# Designing a nanobody against UPF0342 protein HMPREF9703_00954

Our target is UPF0342 protein HMPREF9703_00954: MSVNIYDAANQLERDLRKTDQYKKLEEAFETLQKDDEAKALFDQFRLTQQTLQQKQMTGQEIGEDEAKQAQELSQKVGNNDVLSELIQAEQELGQMIEEINQIALKPIQELYQANQPKQPDLSVVPDEAENSEDN

Our starting nanobody, numbered sequentially along the chain, is: EVQLVESGGGLVQAGGSLRLSCAASGFLISMYIMDWYRQAPGKQRVVVASILGKGKTSYSNSVKGRFTISRDNAKNTVYLQMNSLKPEDTAVYYCAARQVFMLPILRPAYWGQGTQVTVSS

Structure prediction before any mutation:
Amino acid sequence: MSVNIYDAANQLERDLRKTDQYKKLEEAFETLQKDDEAKALFDQFRLTQQTLQQKQMTGQEIGEDEAKQAQELSQKVGNNDVLSELIQAEQELGQMIEEINQIALKPIQELYQANQPKQPDLSVVPDEAENSEDN
Amino acid sequence: EVQLVESGGGLVQAGGSLRLSCAASGFLISMYIMDWYRQAPGKQRVVVASILGKGKTSYSNSVKGRFTISRDNAKNTVYLQMNSLKPEDTAVYYCAARQVFMLPILRPAYWGQGTQVTVSS
């Protein structure tokens, strides 16, 4: 009678591992681990991002030289083919996960949509109420 | 304080063009993937364009060839050039910033307030 939703969830996990998006991300990480230059840029980027986020959280200012160095690092990352493929794989997988989330939420969203407060009829404007002229 | 502020929306006739801008403060856009999302009335918010670096862009199929995303890291600003606009492009457009190389990567860390684009037929 009742459905076991977690059987479906476990099947999703198994099927996700078989997707082109997951395989592309897995391959991108394997390529990264074999490329010393890309790995060094990856590590430097993560450390810099962590440092800047900590400064943001504590209200510390980012120095002008520090901001310039971060911009140069981001340019190197964007021009590195291995890191660009990793970023693209992350983006494609992220889009797939968001689409799956939207599918899972759809029946719940329909319930809330059906029970929204009635929207006021803005096409009807009483003439006497809005006239501030001395009539 | 982190802010993303969109501007440049408005009313335009079909076939026309608009250029959206997104000014960021409180963080460096150079360290993020910058996205443009849109939300049409009654629809879910969807990504239409993304950029990291100068030449690493991606577009949804519905806007490919018509929209161009760009960034100016010195001004900490992202742009969306929208050409050949259609009534179907009518939506609130949002600028967003996503982290990379970190889990979870499924959602933008920062969102703008949105700017309305209306394309009349």
């Amino acid at each position: 009678m009742s459905v076991n939703i977690y059987d479906a969830a476990n099947q999703l996990e198994r099927d996700l591992r078989k997707t082109d998006q997951y395989k592309k991300l897995e391959e991108a990480f394997e390529t990264l681990q074999k490329d010393d230059e890309a790995k060094a840029l990856f590590d430097q980027f993560r450390l810099t991002q962590q440092t800047l986020q900590q400064k943001q959280m504590t209200g510390q200012e980012i120095g002008e030289d520090e901001a310039k160095q971060a911009q140069e690092l981001s340019q190197k990352v964007g021009n590195n083919d291995v890191l660009s493929e990793l970023i693209q794989a992350e983006q494609e997988l992220g889009q797939m996960i968001e689409e799956i989330n939207q599918i899972a939420l759809k029946p719940i969203q329909e319930l809330y949509q059906a029970n929204q407060p009635k929207q006021p009829d803005l096409s009807v404007v009483p003439d006497e109420a809005e006239n501030s002229e001395d009539n | 304080e982190v802010q993303l502020v969109e501007s440049g929306g408005g009313l335009v006739q079909a076939g026309g063009s608009l250029r959206l801008s997104c000014a960021a403060s409180g963080f460096l856009i150079s360290m993020y993937i910058m996205d443009w999302y849109r939300q049409a009335p009654g629809k879910q918010r969807v990504v239409v364009a993304s950029i990291l670096g100068k030449g690493k862009t991606s577009y949804s199929n519905s806007v490919k060839g018509r929209f161009t995303i760009s960034r100016d890291n010195a001004k900490n600003t992202v742009y969306l050039q929208m050409n050949s606009l259609k009534p179907e492009d009518t939506a609130v457009y949002y600028c967003a910033a996503r982290q990379v190389f970190m889990l979870p990567i499924l959602r933008p860390a920062y969102w703008g307030q949105g700017t309305q684009v209306t394309v009349s037929s």

Every structure and every effect on binding here comes from computation, not from experiment.

## Around the target's Gln91

We begin with S50L, in CDR2, where the binder's serine hydrogen-bonds to target Gln91. The predicted outcome for binding is no change. Leucine rests against that same glutamine, so packing may make up for the lost bond. The parent sequence, our best design so far, stays as it is.

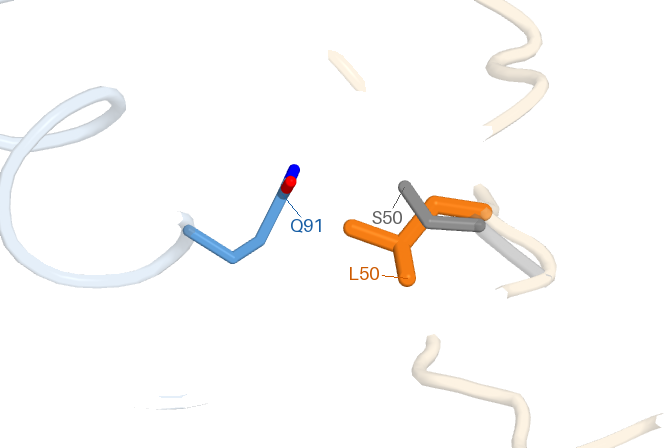
S50L beside target Gln91, with the old side chain gray, the new one orange and target residues blue. Throughout, dashed lines are the polar contacts of just the one model drawn; the text follows the consensus of the predictions, so the two can differ.

Next comes K56A/R98Y. The binder's Lys56 lies against target Gly78 and Ser84, and its Arg98 against Gln91. The computed consequence is preserved binding. Alanine keeps only the Gly78 contact, while tyrosine holds on to Gln91 and hydrogen-bonds to target Glu90. Loss and gain may cancel, and we keep neither mutation.

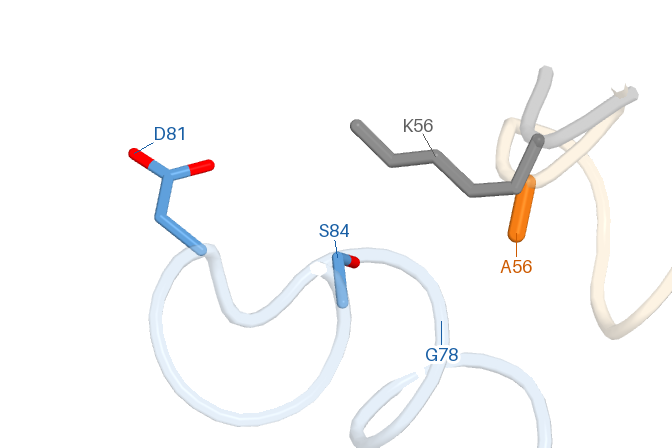
K56A, with target Gly78, Asp81 and Ser84.

## The hydrophobic patch and its rim

F101V changes a CDR3 residue that nestles among target Phe42, Phe45, Arg46, Val77, Leu83, Leu86 and Ile87, its backbone hydrogen-bonded to Glu90. With valine in place, predicted binding falls. Valine only grazes target Phe42 and Gln49, apparently too short to fill this largely hydrophobic site. Phenylalanine stays.

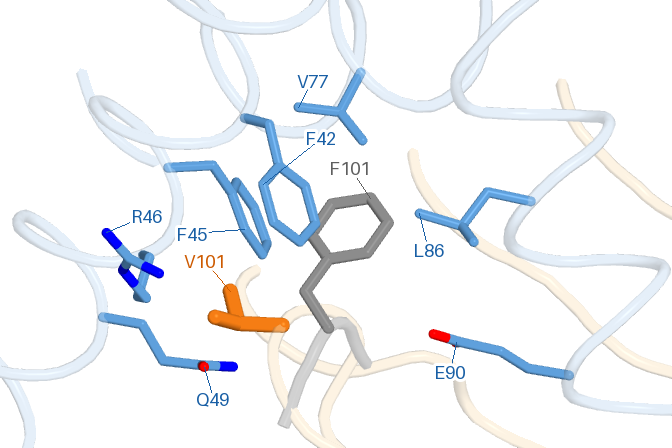
F101V, with target residues including Phe42, Phe45 and Gln49.

Now consider M31I/L52S. In CDR1, Met31 touches target Phe45, Thr48, Gln49 and Ala70; in CDR2, Leu52 touches Ile87. On this target, the prediction is a probable wash. The nanobody shifts, and its Ile31 meets target Phe45, Val77 and Ile87, with a backbone hydrogen bond to Gln91, which its Ser52 hardly reaches. The new arrangement seems to substitute for the old, and the parent sequence stands.

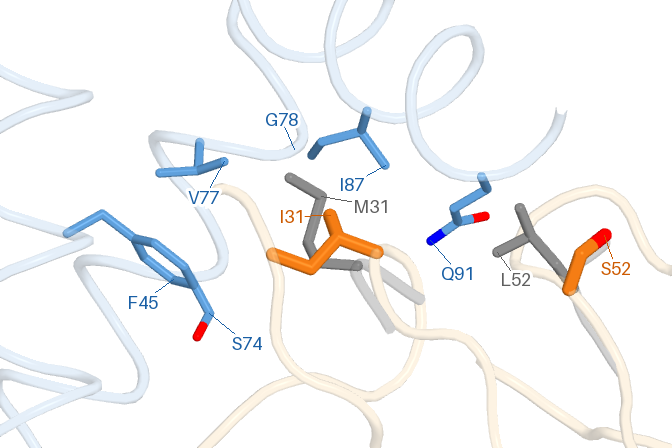
M31I/L52S, with the old binder laid onto the new pose near target Phe45, Val77, Ile87 and Gln91.

F101D returns us to the binder's ring among the target's phenylalanines and leucines. If we make this mutation, binding is expected to be poorer. Aspartate retains only target Arg46, and contacts gained elsewhere do not compensate. A small, charged side chain probably suits these oily surroundings badly, so we set it aside.

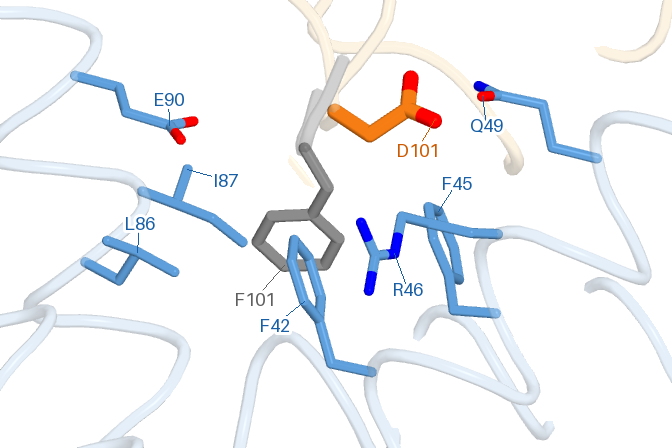
F101D, with target residues including Phe42, Phe45 and Arg46.

Next door, M102S replaces a methionine that only brushes target Gln49 and Glu90. This variant is predicted to perform better than the parent sequence. Serine itself just skims Glu90, and the binder's Gln99 loses its hydrogen bond to target Gln53, so the contacts don't explain the gain. We carry M102S forward.

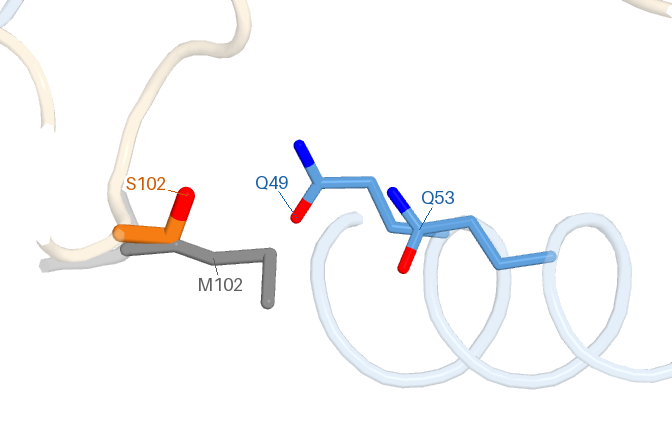
M102S, with target Gln49 and Gln53.

On that background we make M31T/Q99Y. The binder's Met31 still lies against target Phe45, Thr48, Gln49 and Ala70, while its Gln99 lightly touches Gln49 and Gln53. The modelled outcome is a decline in binding. The pose moves, with tyrosine packing against both glutamines and bonding to Gln53, and threonine touching target Leu52 and Ala70. Losing methionine's reach to Phe45 may be the cost, but we cannot separate the two mutations, and both are dropped.

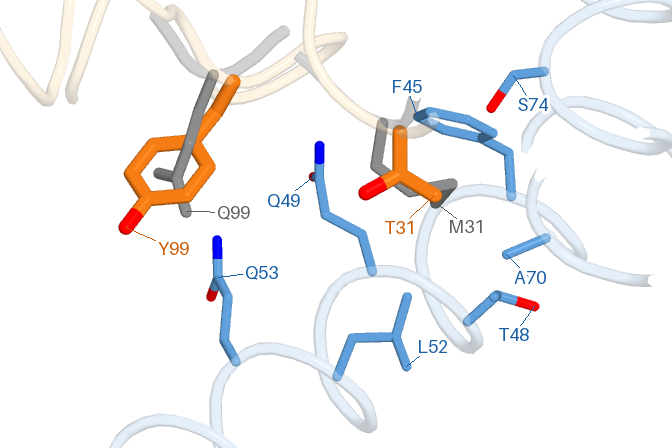
M31T/Q99Y, with target residues including Phe45, Gln49, Leu52 and Gln53.

S30N/F101R alters both the binder's ring in the hydrophobic patch and its Ser30, which touches target Gln71 and makes a backbone hydrogen bond to Ser74. The predicted consequence is greatly weakened binding. No reliable pose emerges, so we have no contacts to read. Burying arginine's charge is a plausible cause, though the asparagine may contribute. We keep the parent sequence.

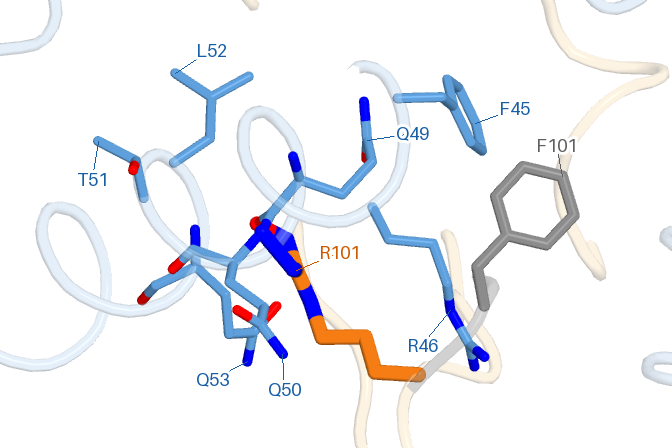
F101R, with target residues including Phe45, Arg46 and Gln49.

## Where CDR1 and CDR2 meet the target

G53L adds a side chain at a CDR2 position with no steady target contact. With leucine in place, predicted binding rises. The pose adjusts, and leucine settles against target Phe45, plausibly covering more of the hydrophobic patch. Elsewhere, the binder's Gln44 gains a hydrogen bond to the backbone of target Gln102, and its Ser50 one to Gln91, although its Met31 and Asn73 lose some packing. G53L joins the parent sequence.

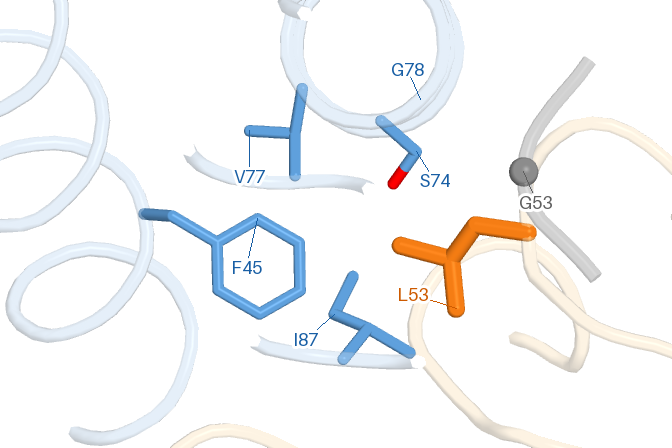
G53L, with target residues including Phe45, Val77 and Ile87.

G26L makes the same exchange in CDR1, where glycine's backbone hydrogen-bonds to target Gln56. The computed verdict is probably no difference. Leucine gives up that bond and merely brushes target Gln56 and Ile62, so it seems to find little surface to bury. We keep the glycine.

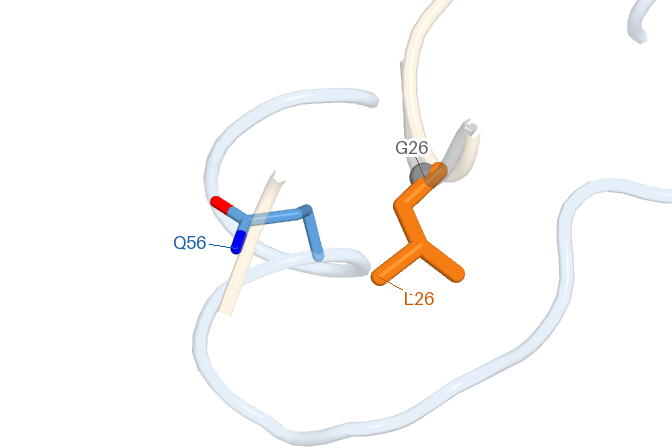
G26L beside target Gln56.

K54G/I105G removes two binder side chains: Lys54, which rests on target Gly78 and Asn79, and CDR3's Ile105, which grazes Glu90. If both go, binding is expected to be better. Gly54 scarcely touches the target and Gly105 makes no lasting contact, but the binder's Met31 and Asn73 regain target Ala70 and Gln71, and its Leu106 trades Ile97 for Glu90. Perhaps glycine lets the loops settle. We carry both mutations forward, unable to credit either alone.

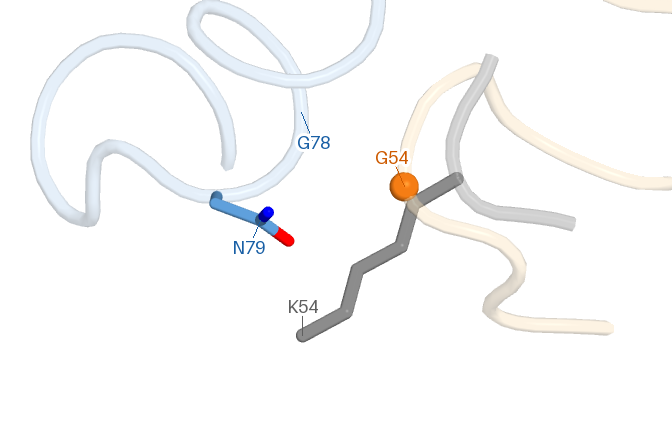
K54G, with target Gly78 and Asn79.

## Along CDR3, from target Phe45 to Glu98

V100P replaces a valine that contacts target Phe45 and Ile87 and bonds through its backbone to Gln49. The proline form is predicted to perform on a par with the parent sequence. It keeps Phe45 and the backbone bond, which may be all this position needs. Valine stays.

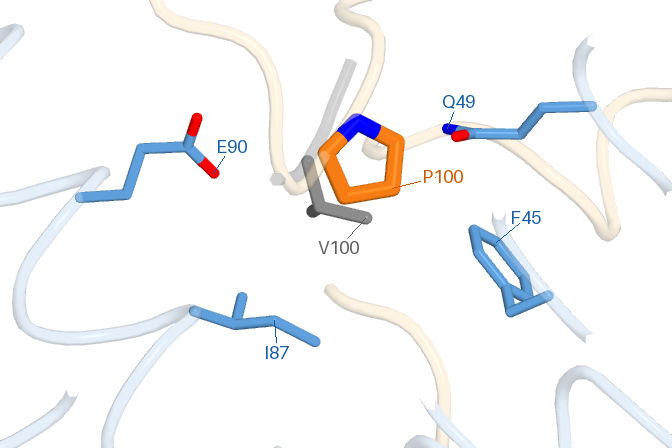
V100P, with target Phe45, Gln49, Ile87 and Glu90.

V100A trims that same valine where it meets target Phe45 and Ile87. The modelled outcome for binding is no change. Only the backbone bond to Gln49 survives, suggesting that even the Phe45 contact is dispensable here. Again we retain valine.

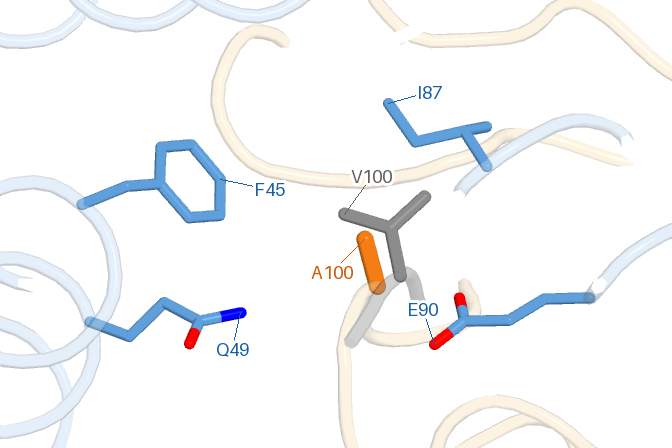
V100A, with target Phe45, Gln49, Ile87 and Glu90.

S50E/R107K involves two polar links: binder Ser50's hydrogen bond to target Gln91, and binder Arg107's salt bridge with target Glu98. The predicted consequence is preserved binding. Glutamate still bonds to Gln91, while lysine finds no steady partner, hinting that the bridge contributes little. Neither mutation is kept.

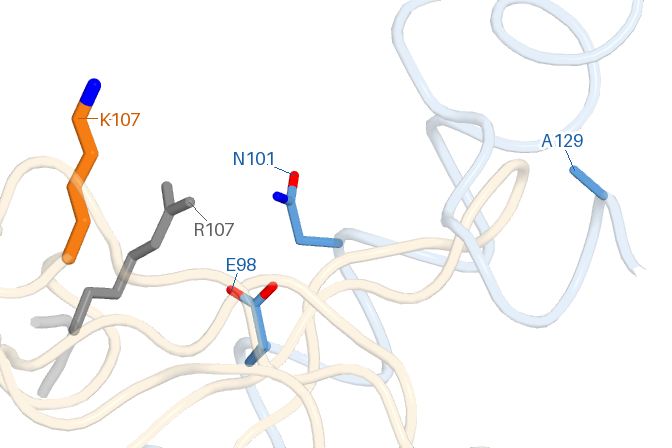
R107K, with target Glu98, Asn101 and Ala129.

F101Y/R107Q adds a hydroxyl to the binder's ring in the hydrophobic patch and replaces the arginine paired with target Glu98. With both in place, computed binding stays level. Tyrosine preserves most of the ring's packing and hydrogen-bonds to the backbone of target Leu83, while glutamine hardly reaches Glu98. The site appears to accept either aromatic ring, and the parent sequence stands.

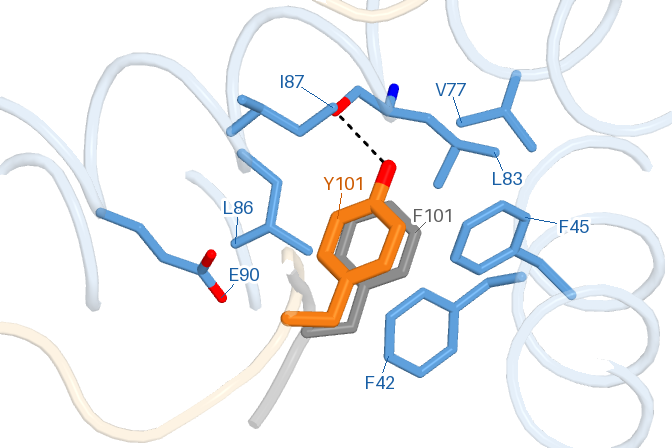
F101Y, with target residues including Phe42, Phe45 and Leu83.

R107G removes the side chain bridging to target Glu98 altogether. This variant is predicted to outperform the parent sequence. Glycine makes only glancing contact, and the binder's framework Tyr37 now hydrogen-bonds to Glu98. Its Pro104 and Tyr110 gain packing on target Glu90 and Gln56, while its Met31 and Leu106 lose some. The lysine and glutamine variants also lack the bridge yet show no gain, so glycine's small size or flexibility may be what helps. We keep R107G.

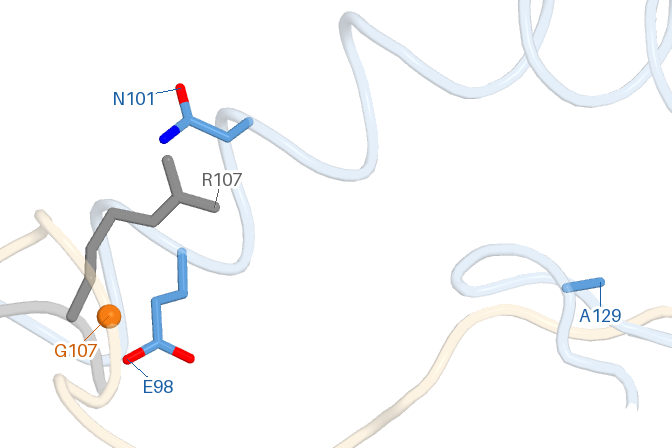
R107G, with target Glu98, Asn101 and Ala129.

## The whole interface

Our best design is G53L/K54G/M102S/I105G/R107G, predicted to bind far better than the start, with a confidently modelled interface. Its sequence is: EVQLVESGGGLVQAGGSLRLSCAASGFLISMYIMDWYRQAPGKQRVVVASILLGGKTSYSNSVKGRFTISRDNAKNTVYLQMNSLKPEDTAVYYCAARQVFSLPGLGPAYWGQGTQVTVSS

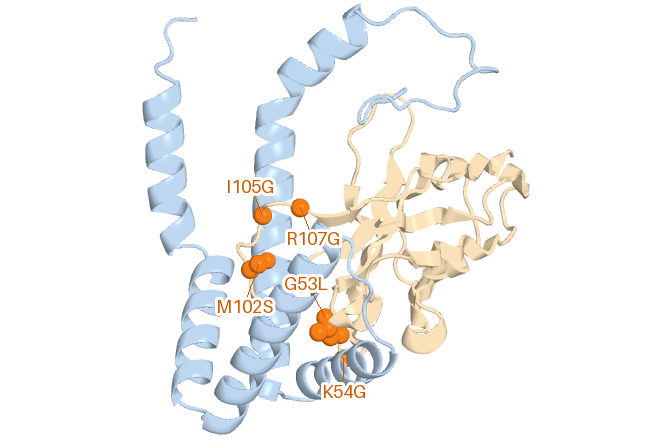
The final complex, with the target pale blue, the binder pale orange and side chains that differ from the start as orange spheres.

So what does this target want? Above all, the predictions favor an aromatic ring at binder position 101, filling the patch around target Phe42, Phe45, Val77 and Ile87. They favor leucine at binder position 53 to extend that coverage, with a hydrophobic residue such as Met31 alongside. Around this core, the binder's Gln44, Ser50, Gln99 and Tyr110 hydrogen-bond to target glutamines, though position 50 tolerates other side chains, as does position 100.

Elsewhere on the binder, the predictions favor small residues: serine at 102, glycine at 107, and glycines at 54 and 105 taken together. They argue against a small or charged residue at 101, against pairing Thr31 with Tyr99, and against assuming that a salt bridge is always worth keeping.